# A nanobody against ImmR, swap by swap

Our starting design is a 123-residue nanobody that sits on a patch of helices and loops of ImmR, an HTH-type transcriptional regulator from Bacillota. Nothing here is measured: every structure and every effect is a prediction.

Target: MKFQRIQDLRIDNDLTIKEISAMLGLHRDVYSRYEKGLRDFPIDILIKLADIYHCSIDYLVGRVDTK

Starting binder: EVQLVESGGGVVQPGGSLRLSCAASGFTVSTAGMYWYRQAAGIERELIASIARRGRPIYVDSVKGRFTISRDNSENTMYLQMNSLRAEDTGLYYCTARVRRRGGGIDYDEDYWGQGTLVTVSS

Predicted complex (target, then binder):
């Protein structure tokens, strides 16, 4: 399942896939498959992304529109 | 011509502090994504802190709470305040800018790198 908000947050924070994947301790190909929706994000990775981008998991996955 | 010149590196004891500066020319720091990378011996460069054109600073876990990235638009300079330094913080610190360019009617980003400033944390 693809979560467009996650891609948008990365671009808005001026980060490449290589940069965000390194912050998460992932190979860039692994992160790229998650961001494209080819594989589902593990919960622990979603938690890390929420912390990095200073938002809720609900915002990341598009359940709410308020950050 | 875009140039980034780092300064402020040196030798410091564990628990000490240093402030790195990155003086920019050829672009305005407020219009670019700005980054600090570090490289320890035998390891690839790693991003440690970033400040987007618009947004809050982002840090890797290993420096969060100890390092602060900021920029001063009046001095056209980015800073990295490093507190509570540890031996594993030793390395060459690079300033990087991601500058939006326009060529042939197309917008693209171009990355520029400084020469690096050495930080040694040693007792």
């Amino acid at each position: 399942m693809k979560f467009q908000r996650i891609q948008d947050l990365r671009i808005d924070n001026d980060l490449t896939i290589k940069e965000i994947s390194a912050m998460l301790g992932l190979h860039r190909d692994v992160y790229s498959r998650y961001e494209k929706g080819l594989r589902d994000f593990p919960i622990d990775i979603l938690i890390k992304l929420a912390d990095i981008y200073h938002c809720s998991i609900d915002y990341l996955v598009g359940r709410v529109d308020t950050k | 011509e875009v140039q980034l010149v780092e300064s402020g590196g040196g030798v410091v004891q564990p628990g000490g502090s240093l402030r790195l500066s990155c003086a920019a020319s050829g672009f305005t720091v407020s219009t670019a994504g700005m980054y600090w990378y570090r490289q320890a011996a035998g390891i690839e460069r790693e991003l440690i802190a970033s400040i987007a054109r618009r947004g809050r600073p982002i840090y890797v876990d290993s420096v969060k709470g100890r390092f602060t990235i900021s920029r001063d638009n009046s001095e056209n300079t980015m800073y990295l305040q490093m507190n509570s330094l540890r031996a594993e913080d030793t390395g060459l610190y690079y300033c990087t800018a991601r500058v939006r360019r326009r060529g042939g009617g197309i917008d693209y980003d171009e990355d520029y790198w400084g020469q690096g400033t050495l930080v040694t944390v040693s007792s």

Numbering runs sequentially along each chain, without an antibody scheme. The binder faces two acidic target residues, D14 and E19. Its R53, in CDR2, forms a salt bridge with the first, and its R98, in CDR3, with the second. Binder Y35 and R98 also hydrogen-bond to the backbone of target D14, while binder I58 rests against target N13, M23, I52 and Y53.

Each mutant is compared with its parent, the best design so far. All swaps are in the binder, and target residues are identified as such.

## CDR1 and CDR3 at the acidic patch

Does G33A do anything to binding at all?

Result: Yes, it strengthens predicted binding. Glycine in CDR1 only grazes target D14, whereas alanine's methyl group settles against it, probably filling a small gap. Although Y37 loses a hydrogen bond to target E19, this mutant becomes the parent.

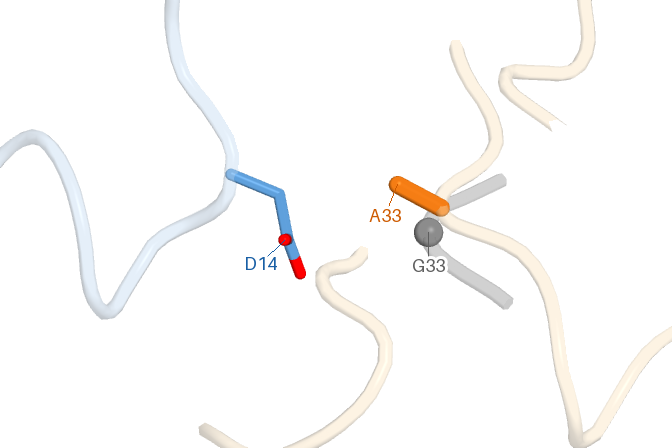
G33A beside target D14, with the old side chain gray, the new one orange and the target's residues blue. In every panel, a dashed line is a polar contact in that particular model; the text counts only contacts that most of the models share.

Does R98K disrupt the binder's association with the target?

Result: Yes, predicted association suffers. Arginine's branched tip reaches both target E19 and the target D14 backbone, a span that lysine's single amino group may struggle to cover. The mutant cannot be placed reliably, so we cannot check that idea. The parent stays.

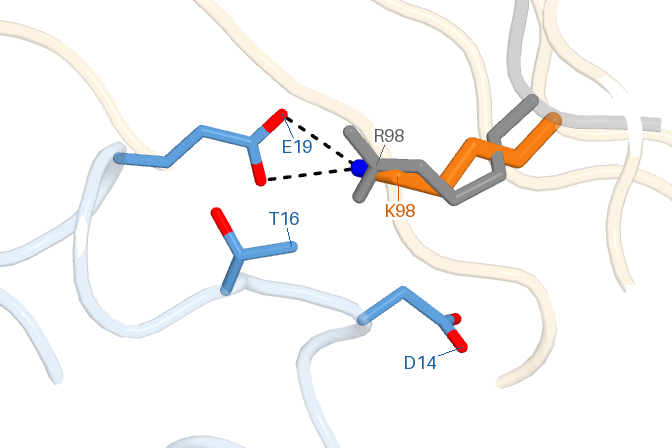
R98K with target D14, T16 and E19.

## The CDR2 face and its CDR3 neighbours

Does R54K+R56L+Y59V hurt or help binding?

Result: It helps, in the model. Where R54 only brushes the target, K54 makes a salt bridge with target D12. L56 gives up arginine's hold on target H54, V59 makes no lasting contact, and P57 and R98 each lose a hydrogen bond. The new charge pair may outweigh these losses, but no swap is isolated. All three carry forward.

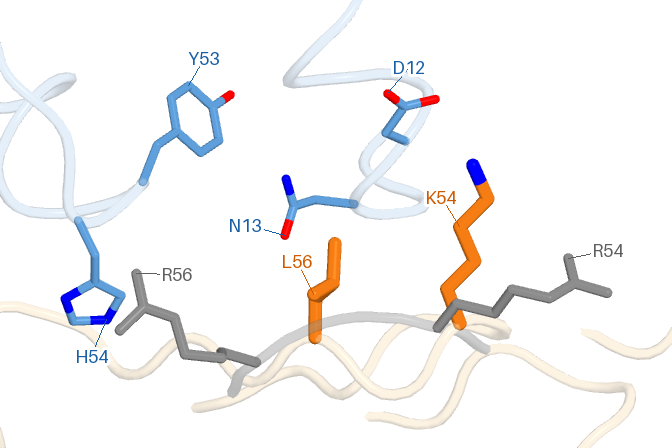
R56L and R54K with target D12, N13, Y53 and H54.

Does K54N+L56R+I58L+G103S cost us anything in binding?

Result: Yes, some predicted binding is lost. The bridge to target D12 goes, and R56 puts a positive charge near target K67. L58 trades target M23 and Y53 for target L15, while S103 stays unengaged. Y37 and R98 regain hydrogen bonds, apparently too little compensation, and we keep the parent.

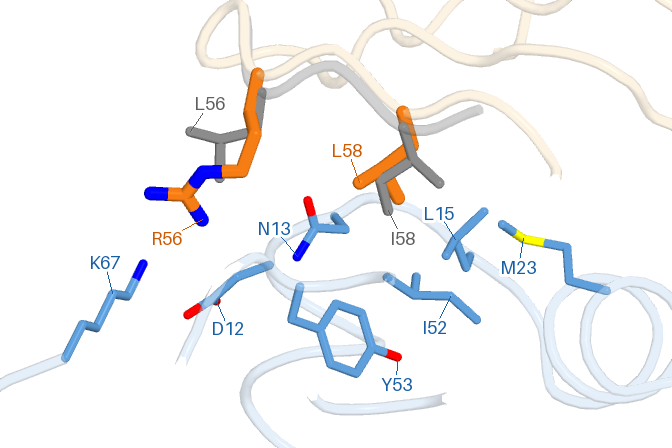
I58L and L56R among target residues including L15, M23, I52, Y53 and K67.

Is A52S+P57M+R98I tolerated without loss of affinity?

Result: No, computed affinity falls. I98 lies against target K18 and E19 but has no charge for a salt bridge. S52 loses alanine's fit against target N13 and D14, and M57 finds no steady partner. The whole binder shifts, with A33 and Y35 moving from target D14 to target E19, so blame is hard to assign. The parent stands.

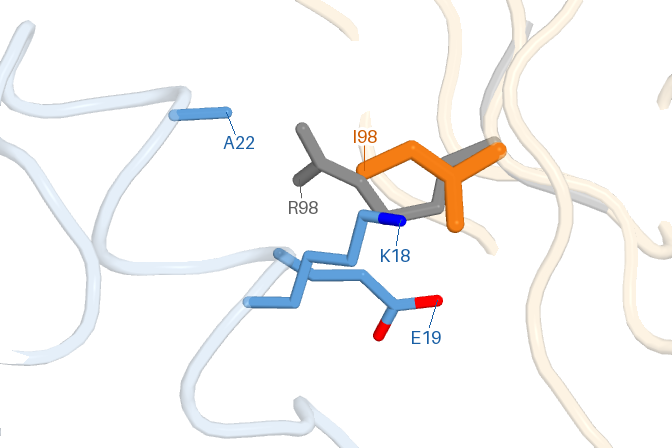
R98I with target K18, E19 and A22, the old binder laid onto the new pose.

On this parent, does R98K do anything to binding?

Result: Not really, it is predicted to be about neutral. Here arginine already lacks its backbone hydrogen bond, and lysine preserves the bridge to target E19, which may explain the tolerance. Other contacts come and go: D61 gains a salt bridge to target K48, for example, as K54 loses its own. The swap is not kept.

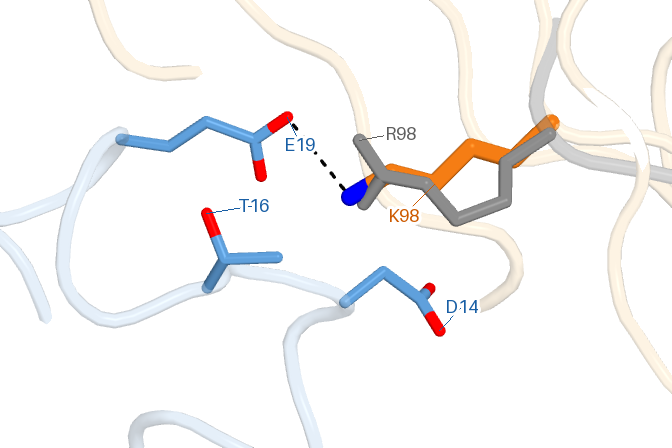
R98K near target D14, T16 and E19.

## CDR2 around target N13 and D14

Does A52Y disrupt association with the target?

Result: Yes, predicted association is severely disrupted. Alanine tucks against target N13 and D14, where a tyrosine ring probably has no room. That remains an inference, since no dependable pose emerges. We keep alanine.

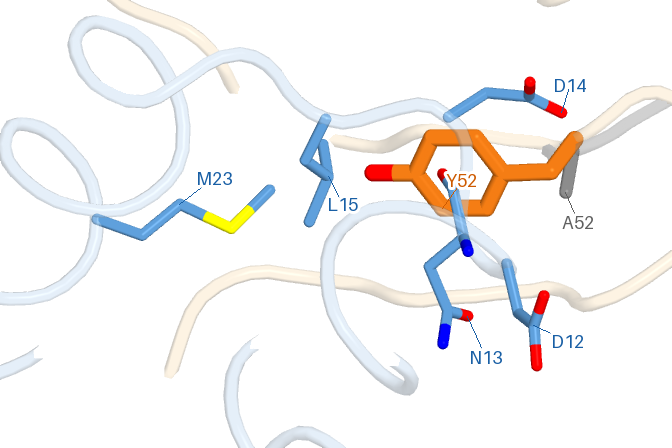
A52Y laid onto the parent's pose, with target D12, N13, D14, L15 and M23.

Does R53Q hurt or help binding?

Result: It hurts predicted binding badly. Arginine holds target D14 through a backbone hydrogen bond, close packing and a salt bridge. Neutral glutamine keeps only the backbone bond, suggesting that the long, charged side chain does much of the work. R53 stays.

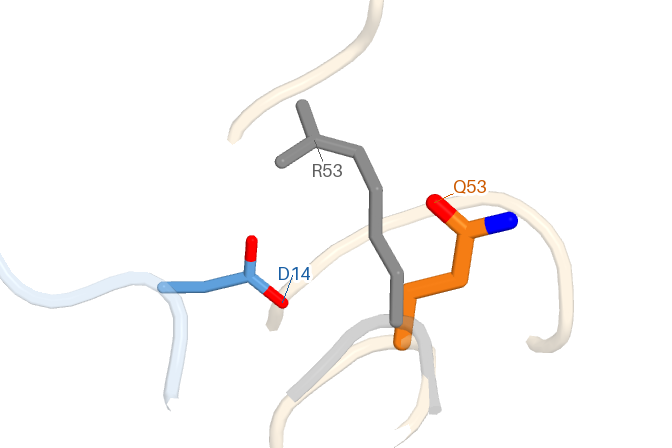
R53Q facing target D14.

Does K54N+L56R+I58M+V59Y cost us any binding?

Result: Yes, modelled binding weakens. M58 keeps isoleucine's partners and adds target L15, while Y59 skims target M23. R56 engages target N13 and H54 but again approaches target K67. That repulsion and the loss of K54's bridge to target D12 are plausible causes. The parent remains.

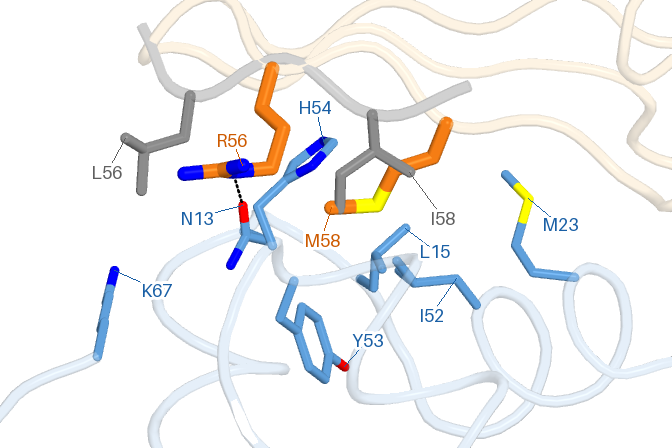
I58M and L56R with target residues including N13, M23, I52, H54 and K67.

Is L56N tolerated without loss of affinity?

Result: Yes, and predicted affinity even improves. Asparagine, like leucine, scarcely meets target N13, so its own contacts explain little. The benefit may be indirect: the P57 backbone regains its hydrogen bond to target H54, though A52 loses its packing against target D14. This is our new parent.

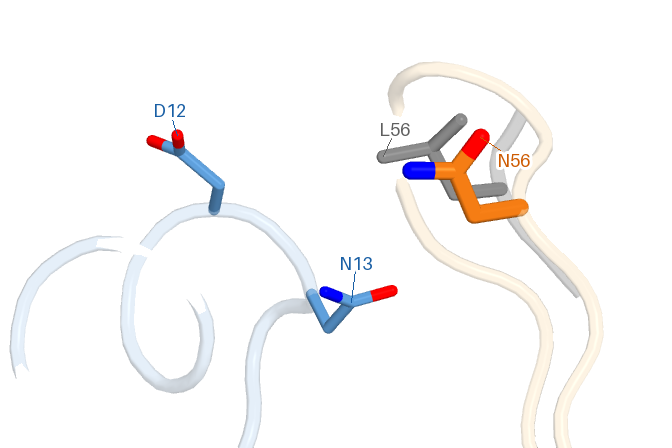
L56N beside target D12 and N13.

## The charged positions of CDR2 and CDR3

With N56 in place, does R98K do anything to binding?

Result: Yes, it weakens predicted binding. In this parent, arginine again reaches both target E19 and the target D14 backbone, and lysine keeps only the salt bridge. On its own, the swap seems costly when there is a backbone bond to lose. We retain the parent.

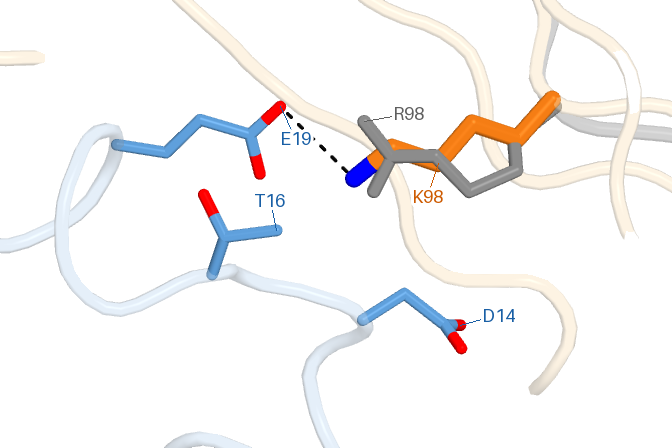
R98K alongside target D14, T16 and E19.

Does R53L disrupt association?

Result: Yes, computed association is far weaker. Leucine keeps the backbone bond to target D14 but loses the packing and salt bridge, and P57 lets go of target H54. A greasy side chain appears no more able to replace this arginine than a neutral polar one, so R53 remains.

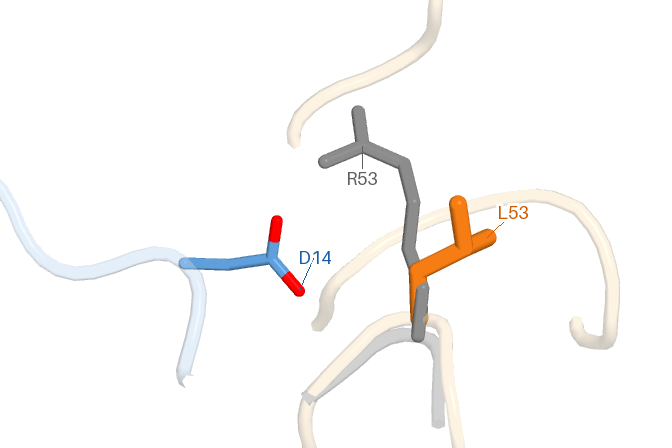
R53L facing target D14.

Does K54R+N56L+R101Y+R102Y hurt or help?

Result: It greatly hurts predicted binding. R54 keeps the charge but not the bridge to target D12. Position 56 still only grazes target N13, and P57's bond to target H54 disappears. Positions 101 and 102 make no stable contact before or after, so the contacts may not explain the whole drop. Nothing carries forward.

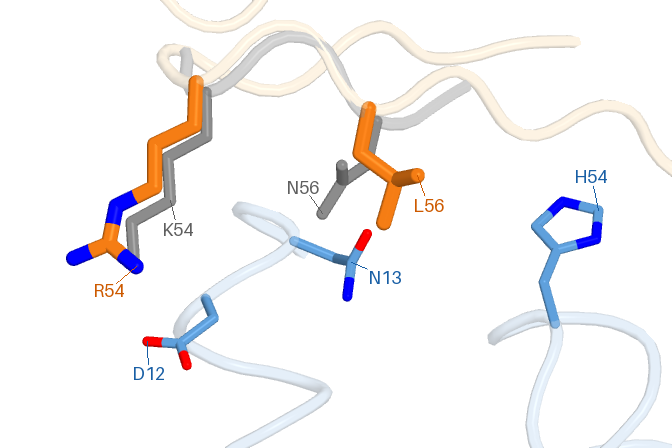
N56L and K54R with target D12, N13 and H54.

## Across the three loops

Does N56L+P57E+R98K+G103S cost us anything in binding?

Result: No, it gains predicted binding. L56 now nestles against target N13 and Y53, while Y35, L47 and A52 add packing against target E19, A22 and D14, respectively. K98 keeps the bridge to target E19, and neither E57 nor S103 holds the target. The broader packing may offset the hydrogen bonds lost at 57 and 98 and I58's lost contact with target N13, but no single swap can take credit. This mutant becomes the parent.

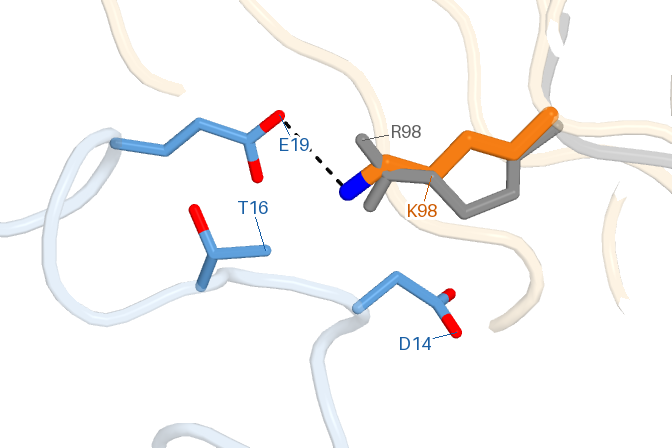
R98K shown with target D14, T16 and E19.

Is Y35H tolerated without loss of affinity?

Result: Yes, expected affinity is about unchanged. The shorter histidine loses tyrosine's hydrogen bond to the target D14 backbone and hardly reaches target E19, and A52 loosens from target D14. Meanwhile K54 regains its bridge to target D12, perhaps balancing the account. We keep Y35.

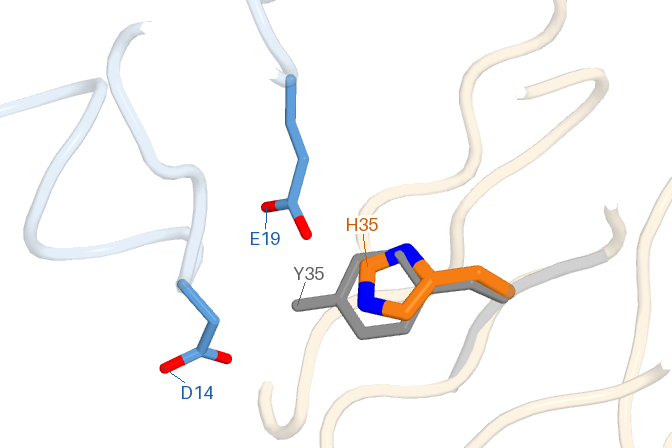
Y35H with target D14 and E19.

Does K54N+I58M+K98R do anything to binding at all?

Result: Yes, it sharply weakens predicted binding. N54 replaces a lightly touching lysine and hydrogen-bonds to target N13, M58 keeps isoleucine's partners, and R98 restores the bond to the target D14 backbone. L56 does lose its packing against target Y53, but the contacts do not readily explain so large a fall. The parent stays.

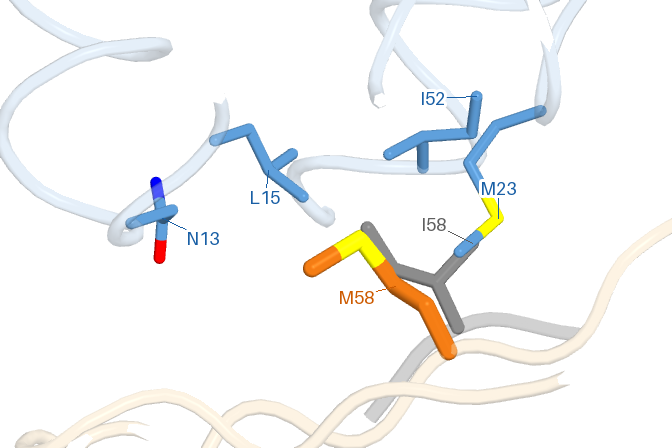
I58M with target N13, L15, M23 and I52.

## The whole interface

The best design carries G33A+R54K+R56L+P57E+Y59V+R98K+G103S. It is predicted to bind far better than the start, with moderate confidence in the modelled interface.

Final binder: EVQLVESGGGVVQPGGSLRLSCAASGFTVSTAAMYWYRQAAGIERELIASIARKGLEIVVDSVKGRFTISRDNSENTMYLQMNSLRAEDTGLYYCTAKVRRRSGGIDYDEDYWGQGTLVTVSS

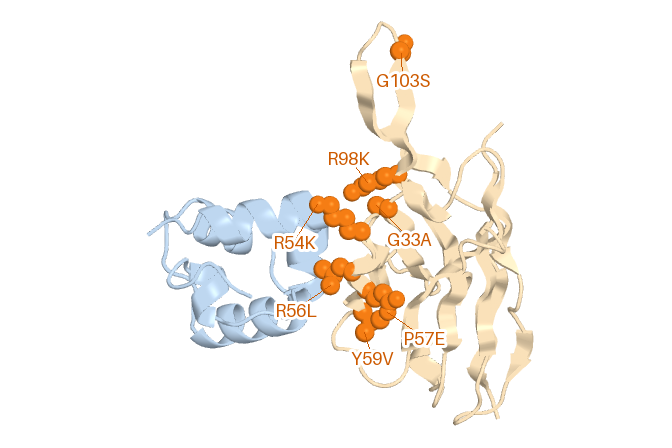
The final complex, with the target pale blue, the binder pale orange and side chains that differ from the start as orange spheres.

So what does this target want? The predictions favor positive charges opposite its acids, most clearly arginine at binder position 53 for target D14. Position 98 meets target E19 with arginine or lysine, although lysine alone never brings a gain. Lysine also looks useful at 54, near target D12, but its bridge comes and goes and it is never swapped alone.

Around those charges, the predictions favor close packing: small alanines at 33 and 52 against the target's N13–D14 stretch, and hydrophobic L47, I58 and V60 around target M23. Leucine or asparagine can serve at 56, depending on its neighbours. They argue against a bulky ring at 52, an uncharged residue at 53 and, less certainly, an uncharged residue at 98 or an arginine at 56 near target K67.